The target is a peptidase S26 domain-containing protein from Actinomycetota.

Target sequence: MASRAVGPRLEWVVRRLVVEGASMAPTYPPGERLTALRPWRRVREGDVVVVRDPRDPERWLLKRCVARRARWIEVRGDNEAASTDSRDFGPLDVADVAYVVPRPRPAPVAGPAALHGG

Starting minibinder sequence: MSEEEIVKQLGEFLEKNNYDMEELFEKLSKEDLEKIFEILKKPISKSKDYDELDKLIKEILKRKQ

Here is the predicted structure of the unmutated complex.
């Protein structure tokens, strides 16, 4: 053996991302820097996840898990008008989630049904 | 134990103790990660040294970036 194996690569454990596109705005606007980790717990509703685009595996997507049914999750961008997500490509296998954002920011208050009267 | 199991234990520890994961991973070196994995690799039949882990994490978080 010419060289020793070292421990896991840091970049496998954690990814630093720059948000591209507006699909998670205003929660994560374009240009936002964030950190995401290999899943350390069960992915659940409300989590912000990093997955490969099922239609183009060279692309990464940042989306919110909005529902989970057994091993299947539905993901959506917080910016409904600017997101291509499970409404377009169907649910994803939770095993294909590559990273999860720790302490995700809450989704913005939903449209006209939500009022801020004080 | 597998690397994925160790990452799970680390993440659960950090979350349980309310450590800032983003700050930790920003400051953490590859050498620090190796030390963390060595602490967490110990067999389940022996107590893991969570005091040693906690001390190391606090040392990393004290570093200036």
């Amino acid at each position: 053996m010419a060289s020793r194996a070292v421990g896991p690569r840091l970049e496998w454990v954690v990814r630093r991302l720059v948000v591209e596109g507006a699909s998670m705005a205003p929660t994560y606007p374009p240009g936002e820097r964030l950190t995401a980790l290999r899943p350390w717990r069960r992915v659940r509703e409300g989590d912000v996840v990093v997955v490969r685009d099922p239609r183009d595996p060279e692309r990464w997507l940042l989306k919110r898990c909005v529902a989970r049914r057994a091993r299947w999750i539905e993901v959506r961008g917080d910016n409904e008008a600017a997101s291509t997500d499970s409404r377009d490509f169907g649910p994803l296998d939770v095993a294909d989630v590559a990273y999860v954002v720790p302490r995700p920011r809450p989704a913005p208050v939903a449209g006209p049904a939500a009022l801020h009267g004080g | 134990m597998s690397e994925e199991e160790i990452v799970k234990q680390l993440g659960e520890f950090l979350e349980k103790n309310n450590y800032d994961m983003e700050e930790l991973f920003e400051k953490l070196s590859k050498e620090d990660l190796e030390k963390i994995f060595e602490i967490l690799k110990k067999p389940i039949s022996k107590s893991k040294d969570y005091d040693e882990l906690d001390k190391l994490i606090k040392e990393i978080l004290k570093r200036k970036q």

All structures and binding effects described here are computed, not measured.

## Candidate 1

Predicted affinity following the binder substitutions Glu15→Arg and Phe25→Leu turns out lower than that of the reference, the best design so far and initially the starting sequence. In the reference, Glu15 in helix 1 hydrogen-bonds to target Trp40 and pairs with Arg41, while Phe25 in helix 2 covers target Val13, Val14 and Leu37. The candidate has no reliable binding mode; charge repulsion and lost hydrophobic bulk are both plausible causes.

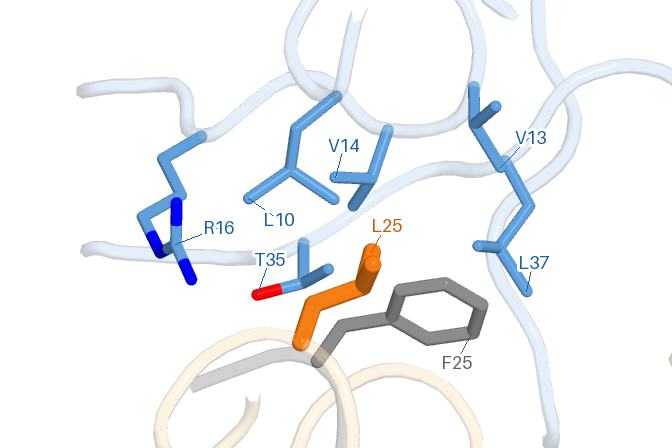
Phe25→Leu laid onto the earlier pose, with the old side chain gray, the new one orange, and target residues including Val13, Val14 and Leu37 blue. The close-ups each come from a single predicted structure, whose polar contacts are dashed; only those that persist from model to model count as bonds in the text.

## Candidate 2

The modelled interface for Glu4→Lys and Glu15→Phe is likely worse than that of the reference. These helix 1 glutamates form salt bridges with target Arg38 and Arg41, respectively. The variant cannot be placed with confidence, perhaps because it removes two acids facing a basic loop.

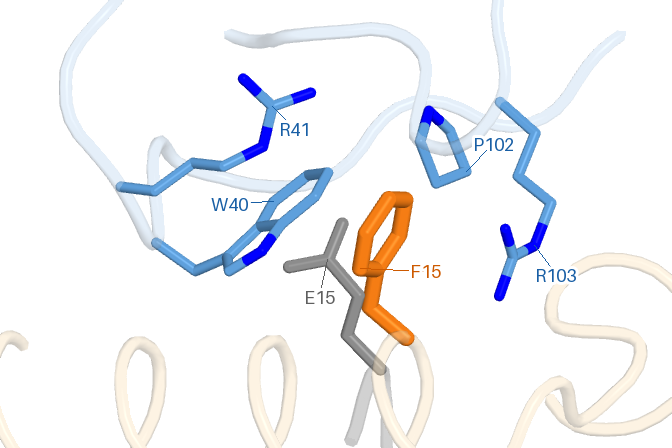
Glu15→Phe beside target Trp40 and Arg41.

## Candidate 3

The Gly11→Ser, Leu33→Met variant is expected to bind far more weakly than the reference. Gly11 in helix 1 only grazes target Trp40, and Leu33 in helix 3 rests on target Pro8 and Leu10. Serine may crowd the interface, or flexible methionine may fit less well, but no dependable structure emerges to distinguish the two.

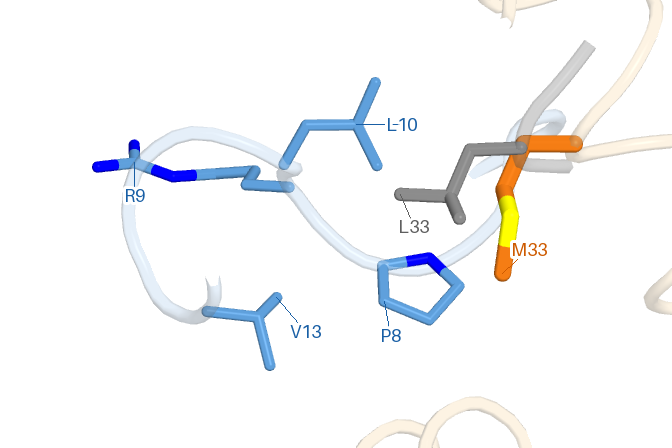
Leu33→Met near target Pro8, Arg9, Leu10 and Val13.

## Candidate 4

Modelling of Glu4→Met, Glu15→His and Glu34→Asp places the candidate about level with the reference, which is retained. Met4 trades the salt bridge to target Arg38 for packing, and His15 stays against target Trp40 without the hydrogen bond. Binder position 34 remains peripheral. The polar bonds of Glu4 and Glu15 therefore appear replaceable.

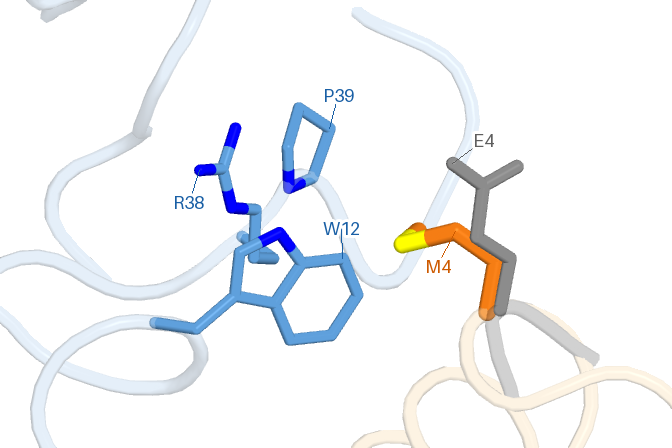
Glu4→Met with target Trp12, Arg38 and Pro39.

## Candidate 5

Applied to the reference, Lys30→Glu and Glu34→Asn are predicted to favor binding. Both helix 3 positions previously make only glancing contact. Glu30 now lies against target Gly7 and Arg9 and hydrogen-bonds to the backbone of Arg9 and Leu10, as suits a carboxylate facing the exposed amides at the start of a helix. Asn34 adds a hydrogen bond to target Arg9. Both substitutions enter the reference.

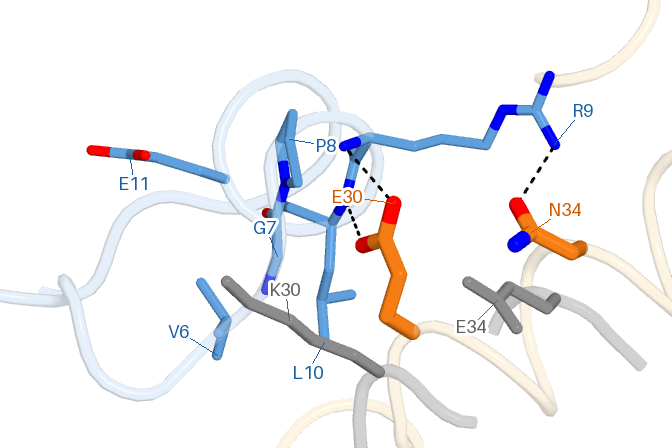
Lys30→Glu and Glu34→Asn along target Val6 through Glu11.

## Candidate 6

With Glu30→Lys and Phe37→Tyr, the direction of predicted binding is downward. Lysine gives up the bonds to the target backbone and scarcely reaches Leu10. In binder helix 3, the ring at position 37 moves from target Arg9 to Val6 and Gly7, apparently without making up the loss.

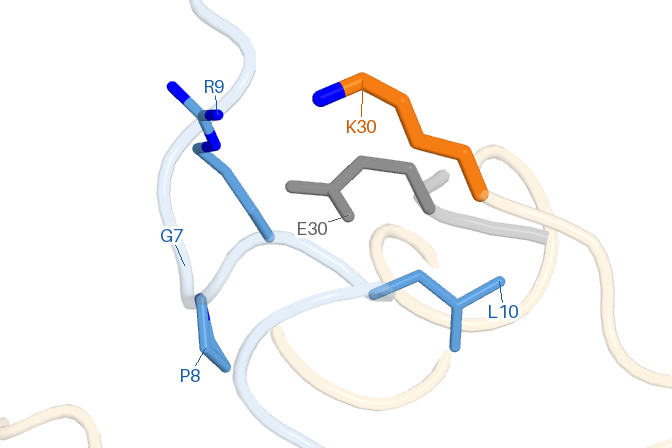
Glu30→Lys beside target Gly7, Pro8, Arg9 and Leu10.

## Candidate 7

Computed affinity following Lys8→Leu and Glu30→Lys turns out lower. Leu8 in helix 1 leans on target Trp40 as lysine does, while Lys30 again forfeits the backbone bonds to target Arg9 and Leu10. This loss, shared with candidate 6, points to Glu30 as an important contributor.

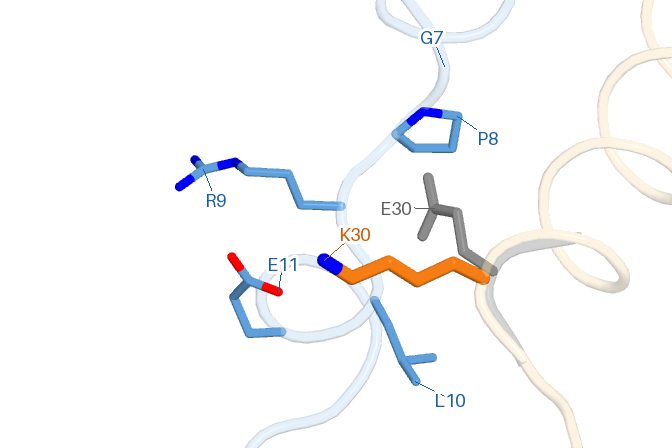
Glu30→Lys with target Gly7 through Glu11.

## Candidate 8

The predicted interface for Gly11→Leu and Leu28→Phe is likely far worse than the reference's. Gly11 sits near target Trp40, and Leu28, in the loop after binder helix 2, contacts target Leu10. Both replacements are larger, so crowding is possible, but the complex is too uncertain to show it.

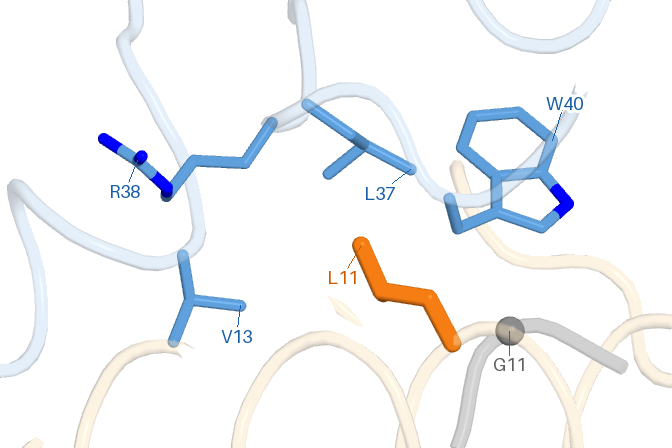
Gly11→Leu among target Val13, Leu37, Arg38 and Trp40.

## Candidate 9

The Val7→Ile, Glu15→Phe, Glu26→Gln variant is expected to show weaker binding than the reference. Ile7 in helix 1 extends beyond target Trp12 and Val13 to Arg38 and Trp40. However, Phe15 lacks the hydrogen bond to target Trp40, neutral Gln26 in helix 2 loses a salt bridge to target Arg16, and Leu28 leaves target Leu10. These losses seem to outweigh the added packing.

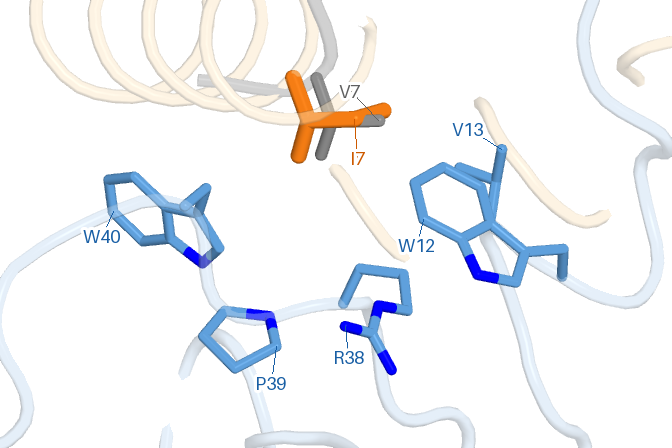
Val7→Ile with target Trp12, Val13, Arg38 and Trp40.

## Candidate 10

Modelling of Lys8→Leu, Phe25→Leu and Glu30→Asp places the candidate far below the reference. No trustworthy arrangement is found. Leucine may underfill Phe25's site on target Leu10, Val13, Val14 and Leu37, and the shorter aspartate may struggle to reach the target backbone. The effect of Leu8, near target Trp40, cannot be separated from these.

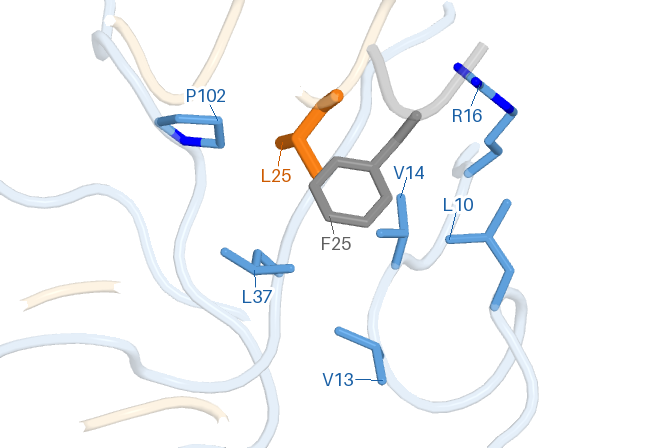
Phe25→Leu near target Leu10, Val13, Val14 and Leu37.

## Candidate 11

Applied to the reference, Lys8→Phe and Glu22→Asp are predicted to disfavor binding. Phe8 spreads from target Trp40 to Pro39 and Arg41, while the shorter Asp22 in helix 2 largely loses touch with target Thr35. Packing also grows elsewhere, so the contacts do not readily explain the decline.

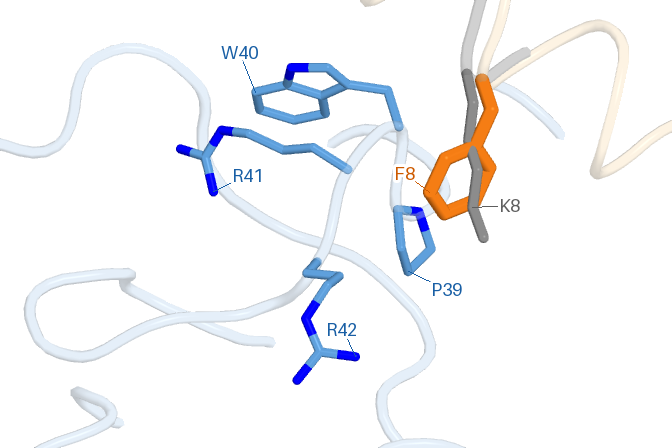
Lys8→Phe beside target Pro39, Trp40 and Arg41.

## Candidate 12

With Glu3→Lys, Glu22→Ile and Leu28→Ile, predicted binding moves in no clear direction, and the reference stands. Lys3 in helix 1 loses a salt bridge to target Arg9 but keeps Trp12 and adds Pro8. Ile22 switches from target Thr35 to Pro102, and Ile28 preserves contact with target Leu10. Gains and losses may cancel.

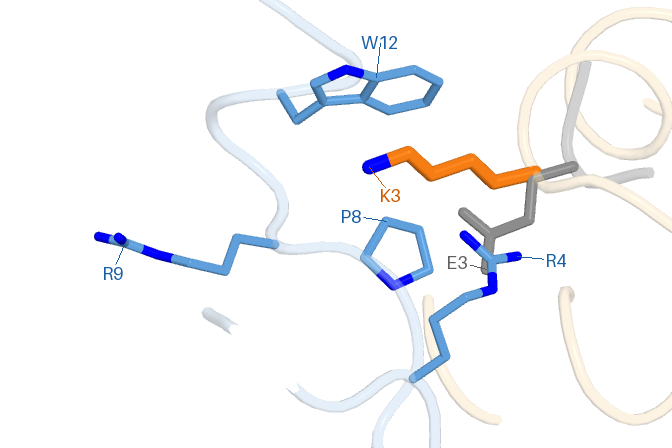
Glu3→Lys with target Arg4, Pro8, Arg9 and Trp12.

## Candidate 13

Predicted affinity following Met21→Leu and Glu22→Val turns out much higher. In helix 2, Leu21 keeps methionine's contacts with target Leu37 and Trp40 but releases Pro102. Val22 leaves target Thr35 for Pro102 and Arg103, whose ring and aliphatic stem plausibly suit a small nonpolar residue. Binder Glu30 also gains a backbone bond to target Ala5, while Phe25 loses one to target Arg16. Both substitutions are carried forward, their separate shares unknown.

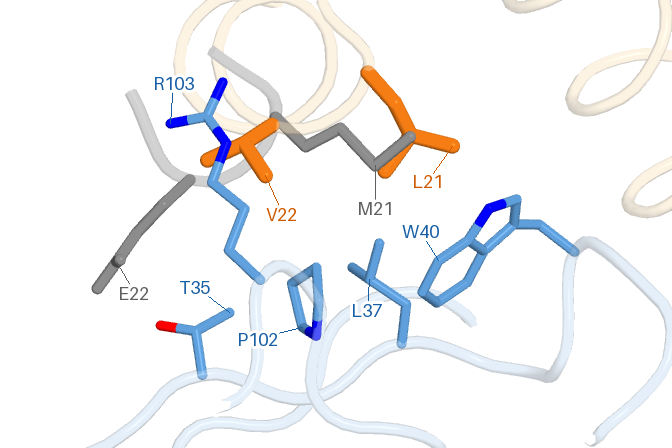
Met21→Leu and Glu22→Val with target Thr35, Leu37, Trp40, Pro102 and Arg103.

## Candidate 14

The computed interface for Glu4→Val, Leu33→Val and Phe37→Trp is likely much worse than that of the reference. There, Glu4 pairs with target Arg38, Leu33 nestles among target Arg9, Leu10 and Val13, and Phe37 lies on target Arg9. The variant's placement is unresolved, leaving lost charge, an undersized Val33 and an oversized Trp37 as possible causes.

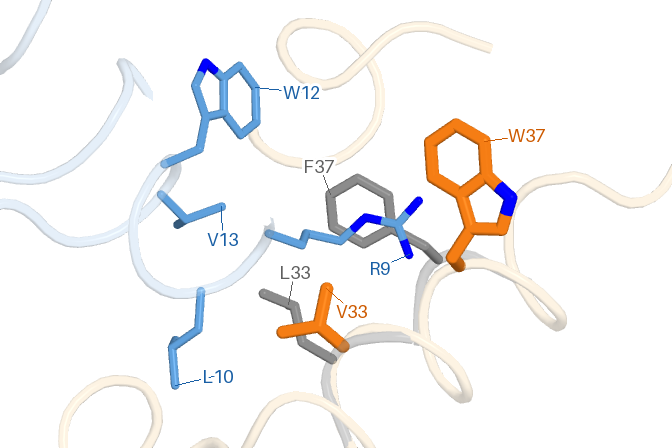
Leu33→Val and Phe37→Trp laid onto the earlier pose, near target Arg9, Leu10, Trp12 and Val13.

## Candidate 15

The Glu3→Asp, Ser45→Val, Lys64→Pro variant is expected to bind more strongly than the reference. Asp3 stays on target Trp12 but loses the salt bridge to Arg9, and binder loop positions 45 and 64 have no persistent target contact before or after. The contacts do not account for the gain. All three substitutions join the reference.

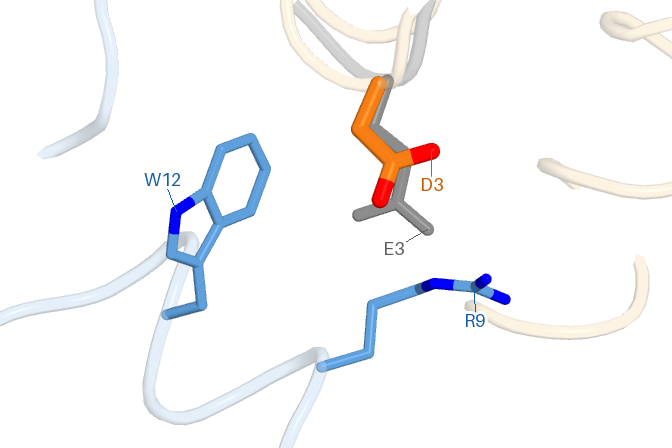
Glu3→Asp beside target Arg9 and Trp12.

## Candidate 16

Applied to the reference, Glu30→Asp and Phe37→Tyr strongly disfavor predicted binding. Glu30 runs along target Ala5 through Leu10 with several hydrogen bonds, whereas Asp30 keeps only the bond to the Leu10 backbone. Tyr37 moves from target Arg9 to Val6, Gly7 and Pro8, and the binder shifts. Position 30 seems to need length as well as charge, although tyrosine may share the cost.

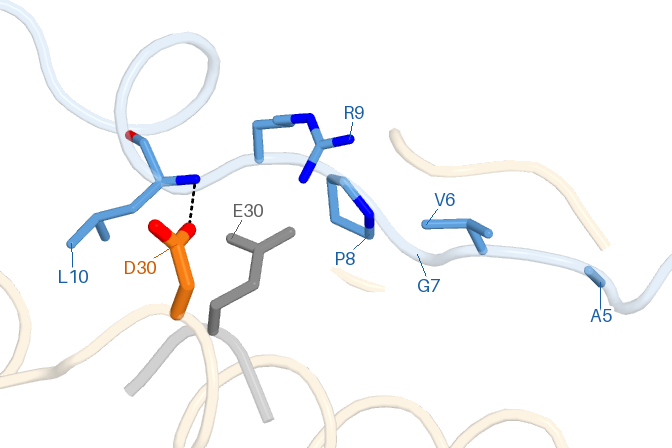
Glu30→Asp along target Ala5 through Leu10.

## Candidate 17

With Gly11→Asn, Phe25→Ile and Ser29→Lys, expected binding heads sharply downward. In the reference, Gly11 skims target Trp40, Phe25 covers target Val13, Val14 and Leu37, and loop residue Ser29 meets target Ala5. No convincing complex is predicted, as with every earlier candidate that enlarges Gly11 or removes the Phe25 ring.

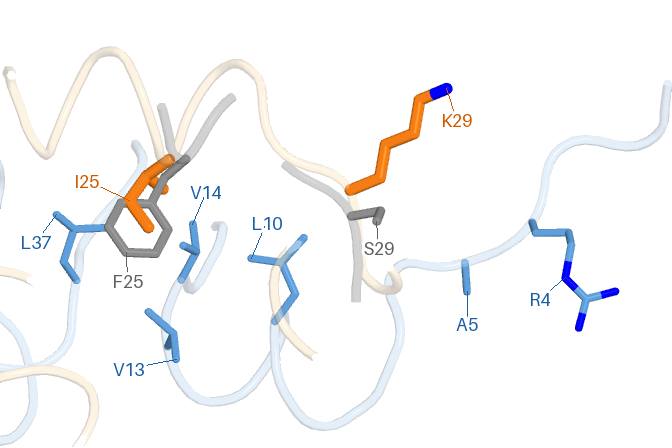
Phe25→Ile and Ser29→Lys near target Arg4, Ala5, Val13, Val14 and Leu37.

## Candidate 18

Modelled affinity following Gln9→Arg and Val22→Glu turns out far lower. Position 9 in binder helix 1 makes no lasting contact either way. Glu22 abandons target Pro102 and Arg103 for Leu34 and Thr35, hydrogen-bonding to the latter, while binder Val7 and Lys8 come off target Trp40. The new polar bonds seem a poor exchange for that packing, though an effect of Arg9's charge on the binder cannot be excluded.

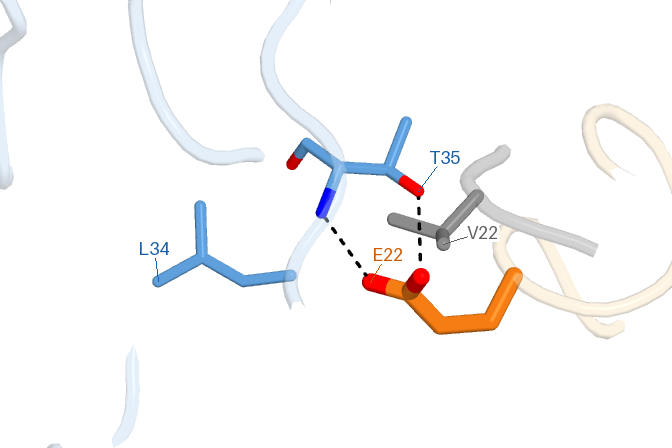
Val22→Glu near target Leu34 and Thr35, with the old binder laid onto the new pose.

## Resulting design

The best design is candidate 15, predicted to bind far better than the start and with a confidently modelled interface. It carries Glu3→Asp, Met21→Leu, Glu22→Val, Lys30→Glu, Glu34→Asn, Ser45→Val and Lys64→Pro.

Final sequence: MSDEEIVKQLGEFLEKNNYDLVELFEKLSEEDLNKIFEILKKPIVKSKDYDELDKLIKEILKRPQ

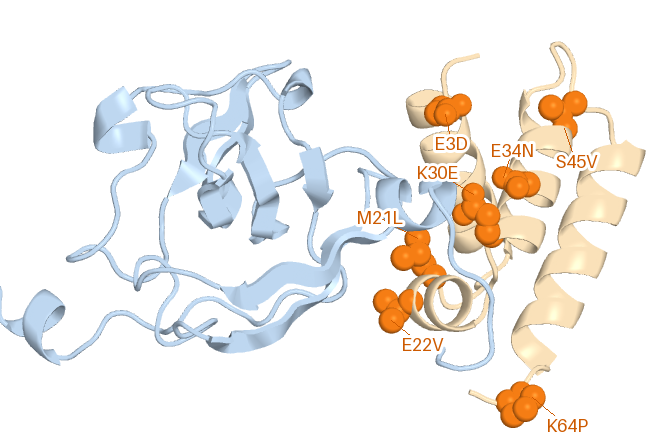
The whole final complex, with the target pale blue, the binder pale orange, and side chains that differ from the start as orange spheres.

## What the predictions favor

The predictions favor a nonpolar face on binder helix 2: Phe25 over target Val13, Val14 and Leu37, Leu21 against target Leu37 and Trp40, and Val22 against target Pro102 and Arg103. Beside it, binder Asp20 pairs with target Arg103.

In helix 3 they favor glutamate at position 30, long enough to bond with the target backbone at Gly7, Arg9 and Leu10. Binder Leu33, Asn34 and Phe37 gather around target Arg9, and aliphatic residues at positions 28 and 33 cover target Leu10. Helix 1 lies across target Trp12 and Trp40 through positions 3, 4, 7 and 8, with glycine preferred at 11; some of its salt bridges appear dispensable.

Since every candidate combines substitutions, these preferences are inferences. The predictions argue against adding a side chain at binder position 11, replacing the Phe25 ring with an aliphatic group, placing an acid at 22, using lysine or aspartate at 30, and reshaping Leu33 or Phe37.